The binder covers a patch of strands and loops on beta-L-arabinobiosidase (HypBA2) from Bifidobacterium longum subsp. longum, where charged and polar side chains mix with exposed backbone.

Target: TNVDSASKSTTNVAKDADVTGTTYAEKDTNYPAKNAVDGKTVMESFWGTKGSENKTDTLNIKFKDGKQKIDDIRLYFYQSSSSQTISGYAEPANYKLEYQKDDGTWAPIADQVRTPNYAGANYNRIQFTPVETTTIRVTFTPQAGMAVGVKEIEAYNT

Starting antibody Fv: VH: QVQLVQSGAEVKKPGASVKVSCKAFGYTFTGHYLHWVRQAPGQGLEWVGWINPNSGGTNYAQKFQGRVTMTRDTSISTAYMELSRLRSDDTAVYYCARVRWGYDAFDIWGQGTMVTVSS VL: DIQMTQSPSSVSASVGDRVTIACRASQSISSYLNWYQQRPGKAPQLLIYAASSLQSGVPSRFSGSGSGTDFTLTINSLQPEDFATYYCQQSYYTPWTFGGGTKLEIK

Predicted starting complex, target first:
């Protein structure tokens, strides 16, 4: 079977994605959703949910170049530390990863291998059976008393 | 073989506490959340809560908040659920169950522990 | 909390029949809907996850469909071992909640 090796690249297709539809994008102007797709994993460039009254918040990622084949997502979380001026953030208690099907409905991404299995404090790699989609979303359940900060989400075809 | 093995049946009086254990075999204990689900005789299934065995973090259904404590001992791959101030309507089979990542489904269940609360 | 309404509460059927069981969520749960089979005196066993995906080792006569709020479990060509109670369960929002169950009985 001819696997198209030209479609396997180091290109992050989530970079500069349209984040419209993110549930808490506009209530924290210092930590807007676009920070999660700007290509930066530094501490001060993250989407933050502090102040949200939602039980969960969803980061919505519509790829700028339309439909993409992906099999590898990377999530980078912000954590507050005792030495930081930005407090109240920790990795989520849970995250749900979905893709949008051609008919507009959402499905969980199949056959996920997560490294680590739980939401890791910093870097998380999720490998899965390839999907072709225009849009992914990630729904986060915060730890009790904490908010979720997403430094970056990346998507690849590896 | 992947399995969850629970402690034996308990009979308690109203006002007492019970602690049920759930020992994991055949997989990395800290790699999957464990949930507790109960079933009163002849009734349906009711979610009690979860524990993250890696961090110890918990999430309890509101109905049990203040009466339930979930803990674990990673050195022996064992989770615990303690329910205090028992009432007759806490009589149920208590199950532990493992969650499979990505789908958030209970793919492995313990055999259940019957807890009977009677005067 | 998400209410899961399961119907019917019981159904009487014969070996070889086709049975459908419905499950409705009080608000959208995407496709985070699971189905379990419970035989008398036993722990539940996972049949279907993510609305329509068949758990490993489960016979192909079981299938699931739906998304959003309305879901269906279908059992084609019932076998003697299929007479049990079936539960749907949502895992989208905490607290995770179950339907009331459907008892499938021999006619």
């Amino acid at each position: 079977t001819n696997v198209d090796s030209a479609s396997k690249s180091t290109t992050n297709v989530a970079k500069d994605a349209d984040v419209t539809g993110t549930t808490y994008a506009e209530k924290d102007t210092n930590y807007p959703a676009k920070n999660a797709v700007d290509g930066k994993t530094v501490m001060e460039s993250f989407w933050g949910t502090k102040g949200s009254e939602n039980k969960t918040d969803t980061l919505n990622i519509k790829f700028k170049d339309g439909k993409q084949k992906i099999d590898d997502i990377r999530l980078y979380f912000y954590q507050s530390s005792s030495s930081q001026t930005i407090s109240g953030y920790a990795e989520p208690a849970n995250y749900k990863l979905e893709y949008q099907k051609d008919d507009g409905t959402w499905a969980p991404i199949a056959d996920q291998v997560r490294t680590p299995n739980y939401a890791g404090a910093n870097y998380n790699r999720i490998q899965f059976t390839p999907v072709e989609t225009t849009t992914i979303r990630v729904t986060f359940t915060p730890q009790a008393g904490m908010a979720v900060g997403v430094k970056e989400i990346e998507a690849y075809n590896t | 073989q992947v399995q969850l093995v629970q402690s034996g049946a308990e009979v308690k009086k109203p006002g007492a506490s019970v602690k049920v254990s759930c020992k994991a075999f055949g997989y990395t204990f800290t790699g999957h959340y464990l949930h507790w689900v109960r079933q009163a005789p002849g009734q349906g299934l009711e979610w009690v809560g979860w524990i993250n065995p890696n961090s110890g973090g918990t999430n309890y259904a509101q109905k049990f908040q203040g009466r339930v404590t979930m803990t674990r001992d990673t050195s022996i791959s064992t989770a615990y659920m303690e329910l205090s101030r028992l009432r007759s309507d806490d009589t149920a089979v208590y199950y532990c169950a493992r969650v499979r990542w990505g789908y958030d489904a209970f793919d492995i269940w313990g055999q259940g522990t019957m807890v009977t609360v009677s005067s | 909390d998400i209410q899961m309404t399961q119907s019917p509460s019981s159904v009487s059927a014969s070996v070889g029949d086709r049975v459908t069981i419905a499950c409705r969520a009080s608000q959208s749960i995407s496709s985070y809907l699971n189905w379990y089979q419970q035989r008398p005196g036993k722990a539940p066993q996972l049949l279907i996850y993510a609305a329509s995906s068949l758990q490993s080792g489960v016979p192909s006569r079981f299938s699931g469909s739906g998304s959003g709020t309305d879901f269906t479990l279908t059992i084609n060509s019932l076998q003697p071992e299929d007479f049990a109670t079936y539960y749907c369960q949502q895992s989208y929002y905490t607290p995770w909640t179950f339907g009331g169950g459907t008892k499938l009985e021999i006619k």

All structures and effects on binding here are computed, not measured. Numbering is sequential along each chain, not by an antibody scheme. Binder residues are marked VH or VL, and unmarked residues are the target's. Initially, VL gathers around Lys96, Glu98 and Pro108, while VH reaches Asn117 and Tyr118 and also forms a salt bridge with Lys96.

## Variant 1

Following VH Gly57 to Asp and VL Ser30 to Asn, predicted binding is greatly reduced. In the starting design, VL Ser30 in CDR-L1 hydrogen-bonds to Glu98, while VH Gly57 in CDR-H2 has no lasting contact. The variant cannot be placed reliably on the target, so contacts cannot explain the loss. The starting design remains the reference.

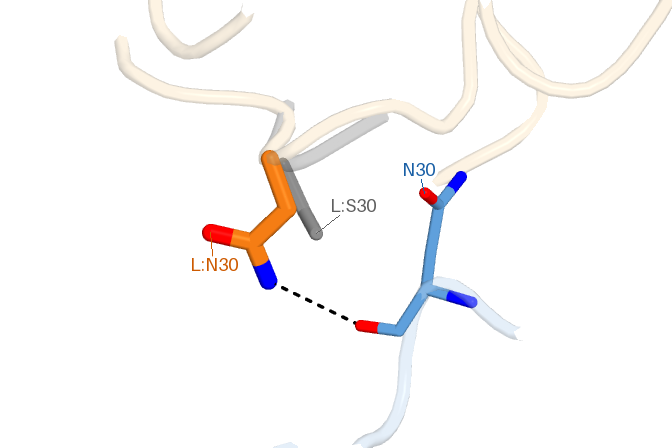
VL Ser30 to Asn, with the old binder overlaid on the new pose: old side chain gray, new orange, and target Asn30 blue. Each close-up shows one of several predicted models, with close polar atoms joined by dashes; the discussion ignores those that don't recur across predictions.

## Variant 2

Modelled binding by the VL Tyr92 to Trp variant resembles that of the reference. The larger CDR-L3 ring still lies against Lys96 and also reaches Glu98 and Thr139. The extra contact brings no clear benefit, and the replacement is not kept.

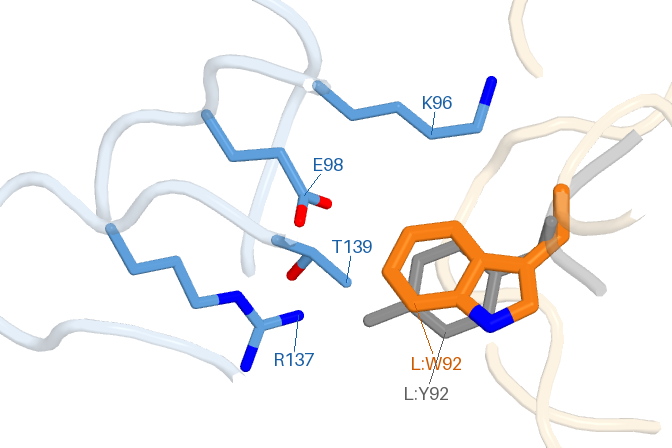
VL Tyr92 to Trp, with target Lys96, Glu98, Arg137 and Thr139.

## Variant 3

With VL Gln27 to Glu, VL Tyr92 to Trp and VL Thr94 to Tyr, predicted binding rises. VL Glu27 forms a salt bridge with Lys55, which the neutral glutamine could not. VL Trp92 rests on Lys96 and Thr139, VL Tyr94 has no consistent partner, and the unchanged VL Tyr93 settles against Lys55 and Thr56. Since the tryptophan alone is neutral, the gain plausibly involves the Lys55 loop, though no single replacement can be credited. All three enter the reference.

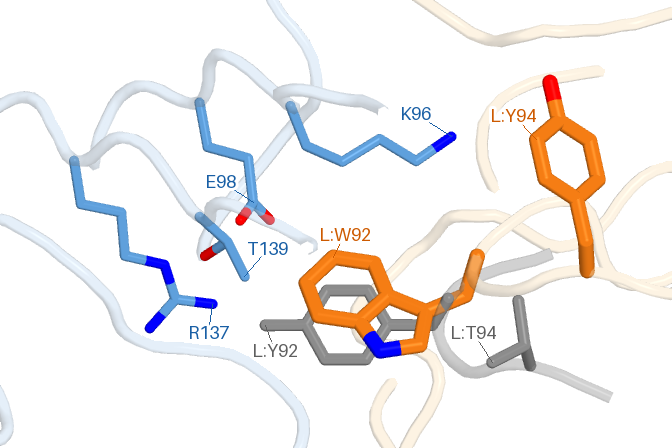
VL Tyr92 to Trp and VL Thr94 to Tyr, with target Lys96, Glu98, Arg137 and Thr139.

## Variant 4

For this binder, combining VH Gly57 to Asp, VH Arg100 to Pro and VL Ser53 to Arg is predicted to be binding-neutral. Proline removes a CDR-H3 salt bridge to Asp111, VL Arg53 only grazes Tyr99 and Ala110, and VH Asp57 finds no partner. The bridge appears dispensable in this combination. The reference stands.

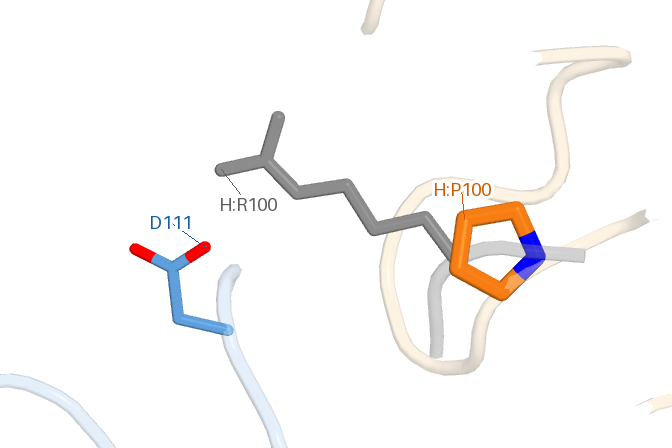
VH Arg100 to Pro, with target Asp111.

## Variant 5

Following VH Asn54 to Asp, VH Gly57 to Asp and VL Ser53 to Arg, computed binding is reduced. VH Asn54 brushes Asn117 and Tyr118, whereas the aspartate brushes only Asn117. VH Trp101 leaves Arg114, and VL Ser31 loses its hydrogen bond to the Trp106 backbone. Two nearby carboxylates may suit CDR-H2 poorly, but their effect is not isolated. Nothing is kept.

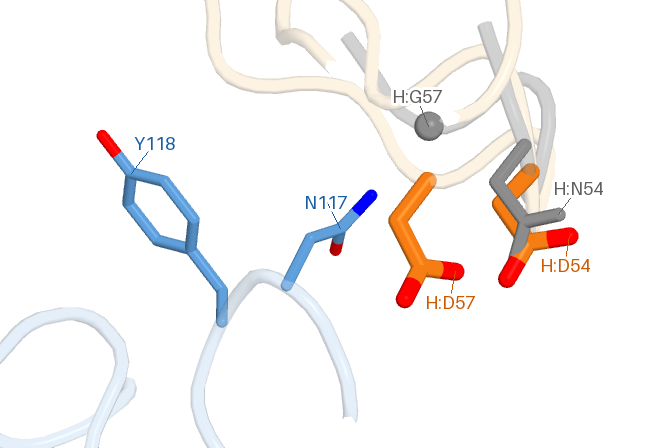
VH Asn54 to Asp and VH Gly57 to Asp, with target Asn117 and Tyr118.

## Variant 6

This variant carries VH Trp101 to Arg, VH Tyr103 to His, VH Asp104 to Glu, VL Ala50 to Phe and VL Tyr93 to Ser, and its predicted binding probably trails that of the reference. VH Arg101 puts a positive charge beside Arg114, where tryptophan had packed. VH His103 lacks the tyrosine's hydrogen bonds to Asp111, VH Glu104 trades the Lys96 salt bridge for a hydrogen bond to Asn94, and VL Ser93 scarcely reaches Lys55. Repulsion and lost contacts could both contribute. The reference is retained.

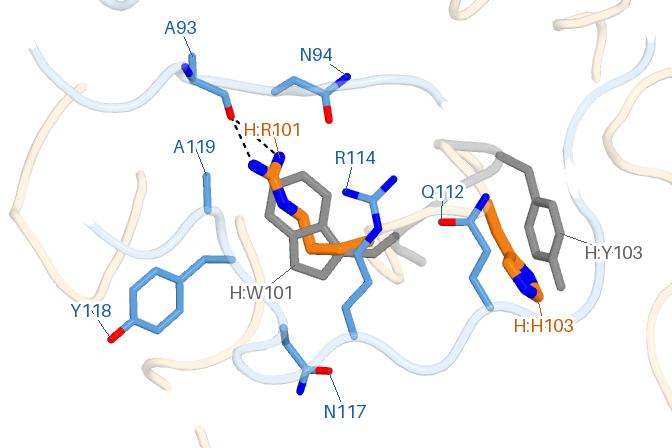
VH Trp101 to Arg and VH Tyr103 to His, with the old binder overlaid on the new pose, near target Asn94, Gln112, Arg114, Asn117 and Tyr118.

## Variant 7

With VH Gly57 to Asp, VL Glu27 to Gln and VL Tyr94 to Thr, modelled binding probably drops. The salt bridge from VL Glu27 to Lys55 disappears, while the other two positions lack stable contacts before and after. This suggests, without proving, that the bridge is useful in this reference, which stays unchanged.

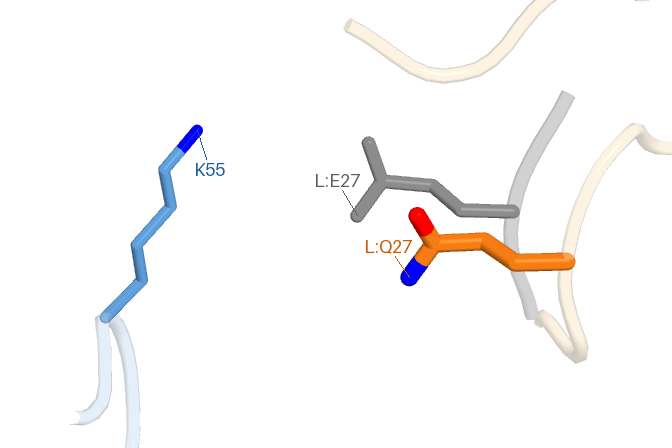
VL Glu27 to Gln, with target Lys55.

## Variant 8

For this binder, combining VH Gly57 to Asn, VH Arg100 to Tyr, VL Ser53 to Arg, VL Tyr93 to Thr and VL Trp96 to Tyr is predicted to help binding. VH Asn57 adds a hydrogen bond to Gln143, and VL Arg53 in CDR-L2 takes over the Asp111 salt bridge from VH Arg100. VL Thr93 and VL Tyr96 touch the target only lightly, and the salt bridges to Lys55 and Lys96 are lost. The new polar contacts may outweigh those losses, but the contributions cannot be separated. All five enter the reference.

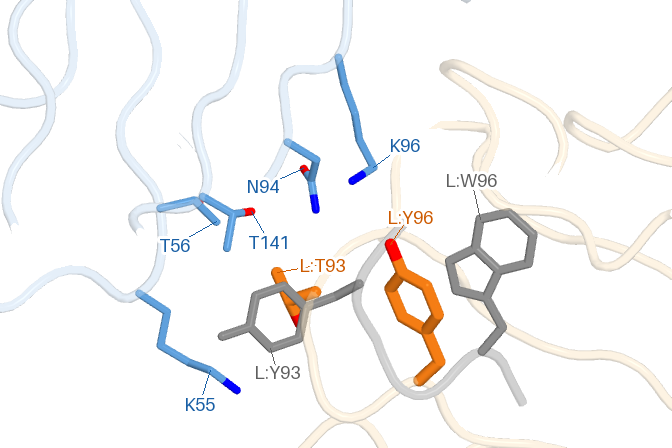
VL Tyr93 to Thr and VL Trp96 to Tyr, with target Lys55, Thr56, Asn94, Lys96 and Thr141.

## Variant 9

Following VH His32 to Tyr and VH Trp101 to His, predicted binding is essentially unaltered. VH Tyr32 in CDR-H1 sits more fully against Asn117. VH His101 keeps the tryptophan's contact with Asn117 and adds hydrogen bonds to the Gln112 and Arg114 backbone. These additions yield no evident gain, and neither replacement is kept.

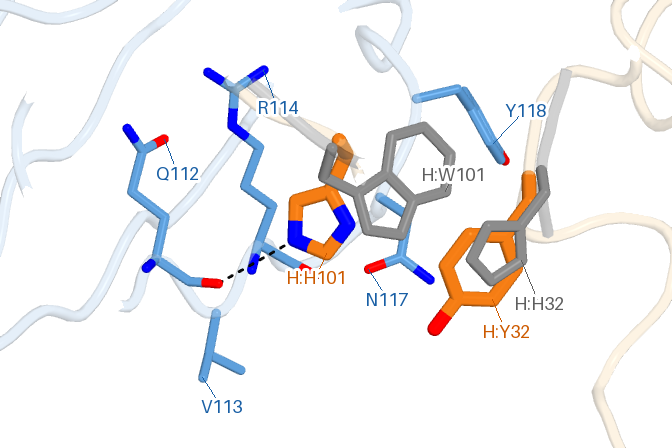
VH Trp101 to His and VH His32 to Tyr, with target Gln112, Arg114, Asn117 and Tyr118.

## Variant 10

Computed binding by the variant with VH His32 to Tyr, VH Tyr100 to Trp and VH Trp101 to His resembles that of the reference. VH Tyr32 hydrogen-bonds to Asn117, and VH His101 lies against Asn117 and Tyr118. Neither ring at VH position 100 engages the target, which may explain the tolerance there. The reference stands.

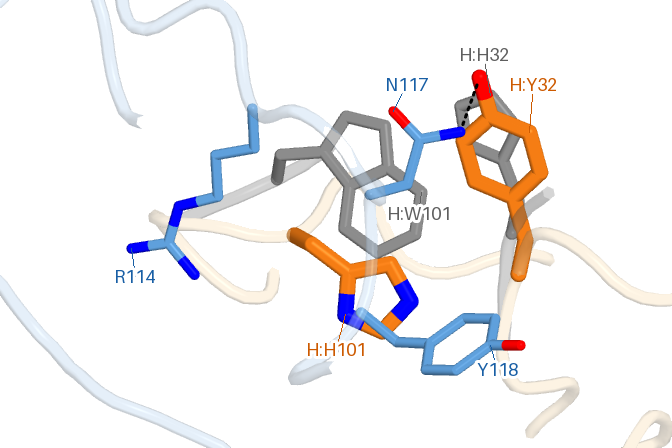
VH Trp101 to His and VH His32 to Tyr, with target Arg114, Asn117 and Tyr118.

## Variant 11

With VH Trp101 to His and VH Gly102 to Ala, predicted binding rises. Alanine packs against Gln112 and Arg114, which glycine only skims. VH His101 meets Tyr118 as well as Asn117, and CDR-H1 gains hydrogen bonds to both. Because the earlier variants with this histidine are neutral, a methyl group filling a small gap is a plausible cause, though alanine is not tested alone. Both replacements enter the reference.

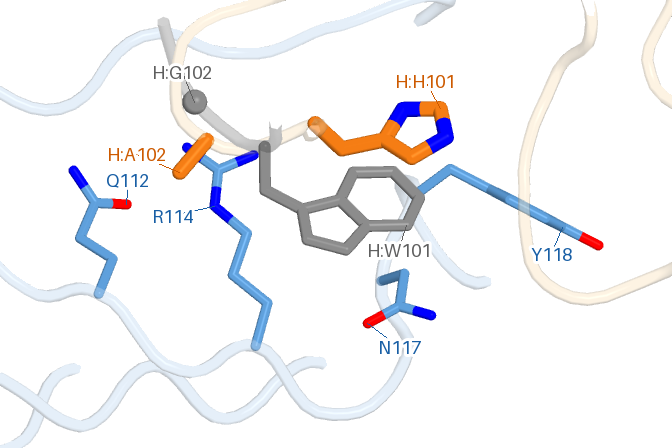
VH Trp101 to His and VH Gly102 to Ala, with target Gln112, Arg114, Asn117 and Tyr118.

## Variant 12

For this binder, VL Tyr32 to Trp is computed to be binding-neutral. Either ring covers Lys96, Glu98 and Pro108, and the hydrogen bond moves from the Leu97 backbone to Glu98. This CDR-L1 site seems to accept either aromatic donor. Tyrosine stays.

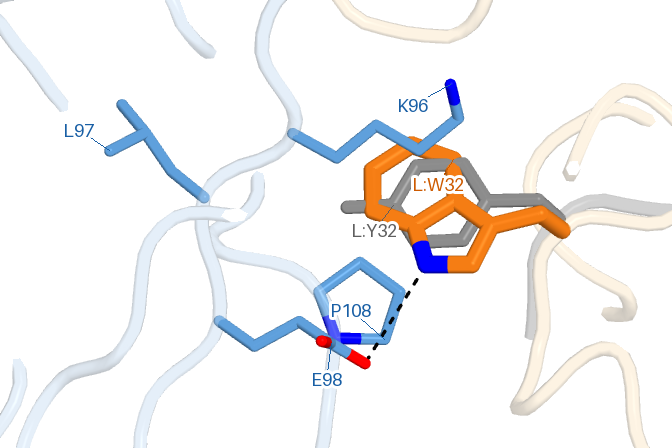
VL Tyr32 to Trp, with target Lys96, Leu97, Glu98 and Pro108.

## Variant 13

Following VH Ala102 to Trp, predicted binding is reduced. The indole keeps contact with Gln112 but lies against Ala110 instead of Arg114. CDR-H1 loses contacts with Asn117 and Tyr118, although VH Asn54 regains Tyr118. The bulky ring probably shifts the neighbouring loops away from their better fit. Alanine stays.

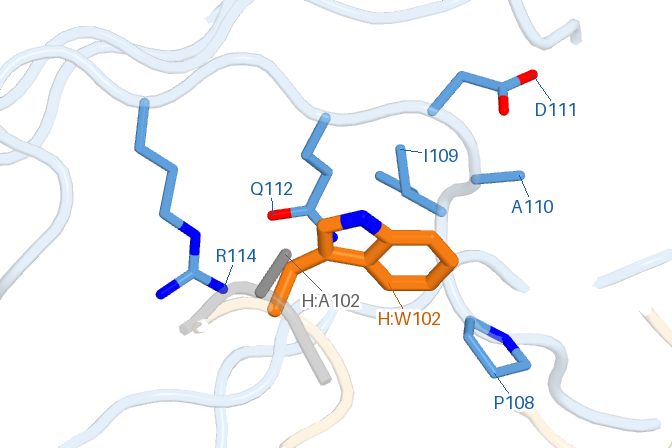
VH Ala102 to Trp, with target Pro108 through Gln112 and Arg114.

## Variant 14

Modelled binding by the variant with VH His32 to Tyr, VH Val99 to Ile and VH Tyr100 to Trp resembles that of the reference. VH Tyr32 preserves the histidine's hydrogen bond to Asn117 and adds packing, while neither new CDR-H3 residue holds a contact. The Lys96 salt bridge from VH Asp104 returns without apparent benefit. Nothing is carried forward.

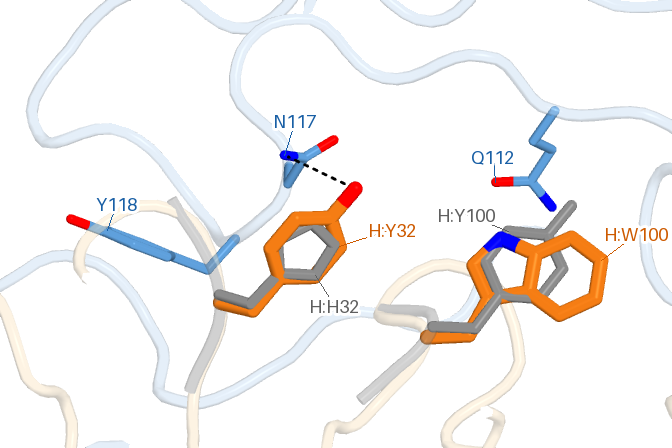
VH His32 to Tyr and VH Tyr100 to Trp, with target Gln112, Asn117 and Tyr118.

## Variant 15

With VH His32 to Tyr, VH Tyr100 to Trp and VH His101 to Tyr, predicted binding drops. VH Tyr101 still rests on Asn117 and Tyr118, but CDR-H1 loses hydrogen bonds and packing there. The other two replacements are tolerated in variant 14, so suspicion falls on VH Tyr101. Size alone is an incomplete explanation, since tryptophan and histidine at that position fare alike in variants 9 and 10. The reference is retained.

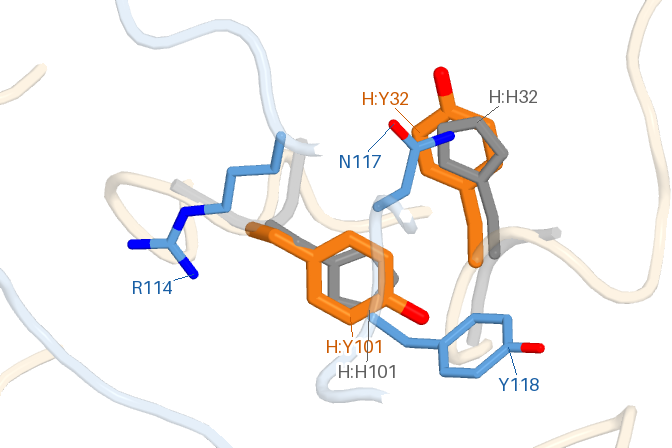
VH His101 to Tyr and VH His32 to Tyr, with target Arg114, Asn117 and Tyr118.

## The resulting design

Variant 11, which includes the replacements from variants 3 and 8, is best overall and is predicted to bind far better than the starting design.

Final sequence: VH: QVQLVQSGAEVKKPGASVKVSCKAFGYTFTGHYLHWVRQAPGQGLEWVGWINPNSGNTNYAQKFQGRVTMTRDTSISTAYMELSRLRSDDTAVYYCARVYHAYDAFDIWGQGTMVTVSS VL: DIQMTQSPSSVSASVGDRVTIACRASESISSYLNWYQQRPGKAPQLLIYAASRLQSGVPSRFSGSGSGTDFTLTINSLQPEDFATYYCQQSWTYPYTFGGGTKLEIK

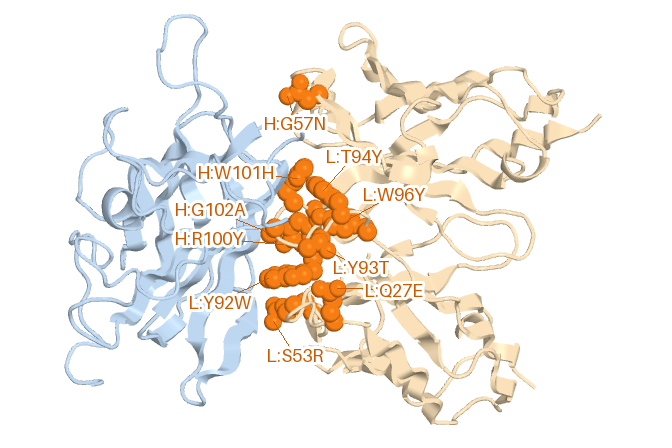
The final complex, with the target pale blue, the binder pale orange and side chains that differ from the start as orange spheres.

## What this target wants

The predictions favor aromatic cover over Lys96 and its neighbours, with tyrosine or tryptophan at VL positions 32 and 92. In the confidently modelled final interface, VL Ser30 hydrogen-bonds to Glu98, and VL Tyr94 now engages Lys55, Ala93, Asn94 and Thr141. VL Arg53 supplies a positive partner for Asp111, VH Asn57 offers a neutral amide to Gln143, and VH Tyr103 hydrogen-bonds to the backbone of Ile109, Asp111 and Gln112.

Along the stretch from Gln112 to Tyr118, the predictions favor the compact pairing of VH His101 and VH Ala102, with CDR-H1 close enough to hydrogen-bond to Asn117 and Tyr118. VH position 100 appears permissive.

The clearest thing to avoid is tryptophan's bulk at VH position 102. Combined replacements also argue, less directly, against arginine or tyrosine at VH position 101, paired aspartates in CDR-H2, and VH Asp57 together with VL Asn30. Added contacts often leave predicted binding unchanged, so judge each new side chain also by whether the neighbouring loops keep their hold on the target.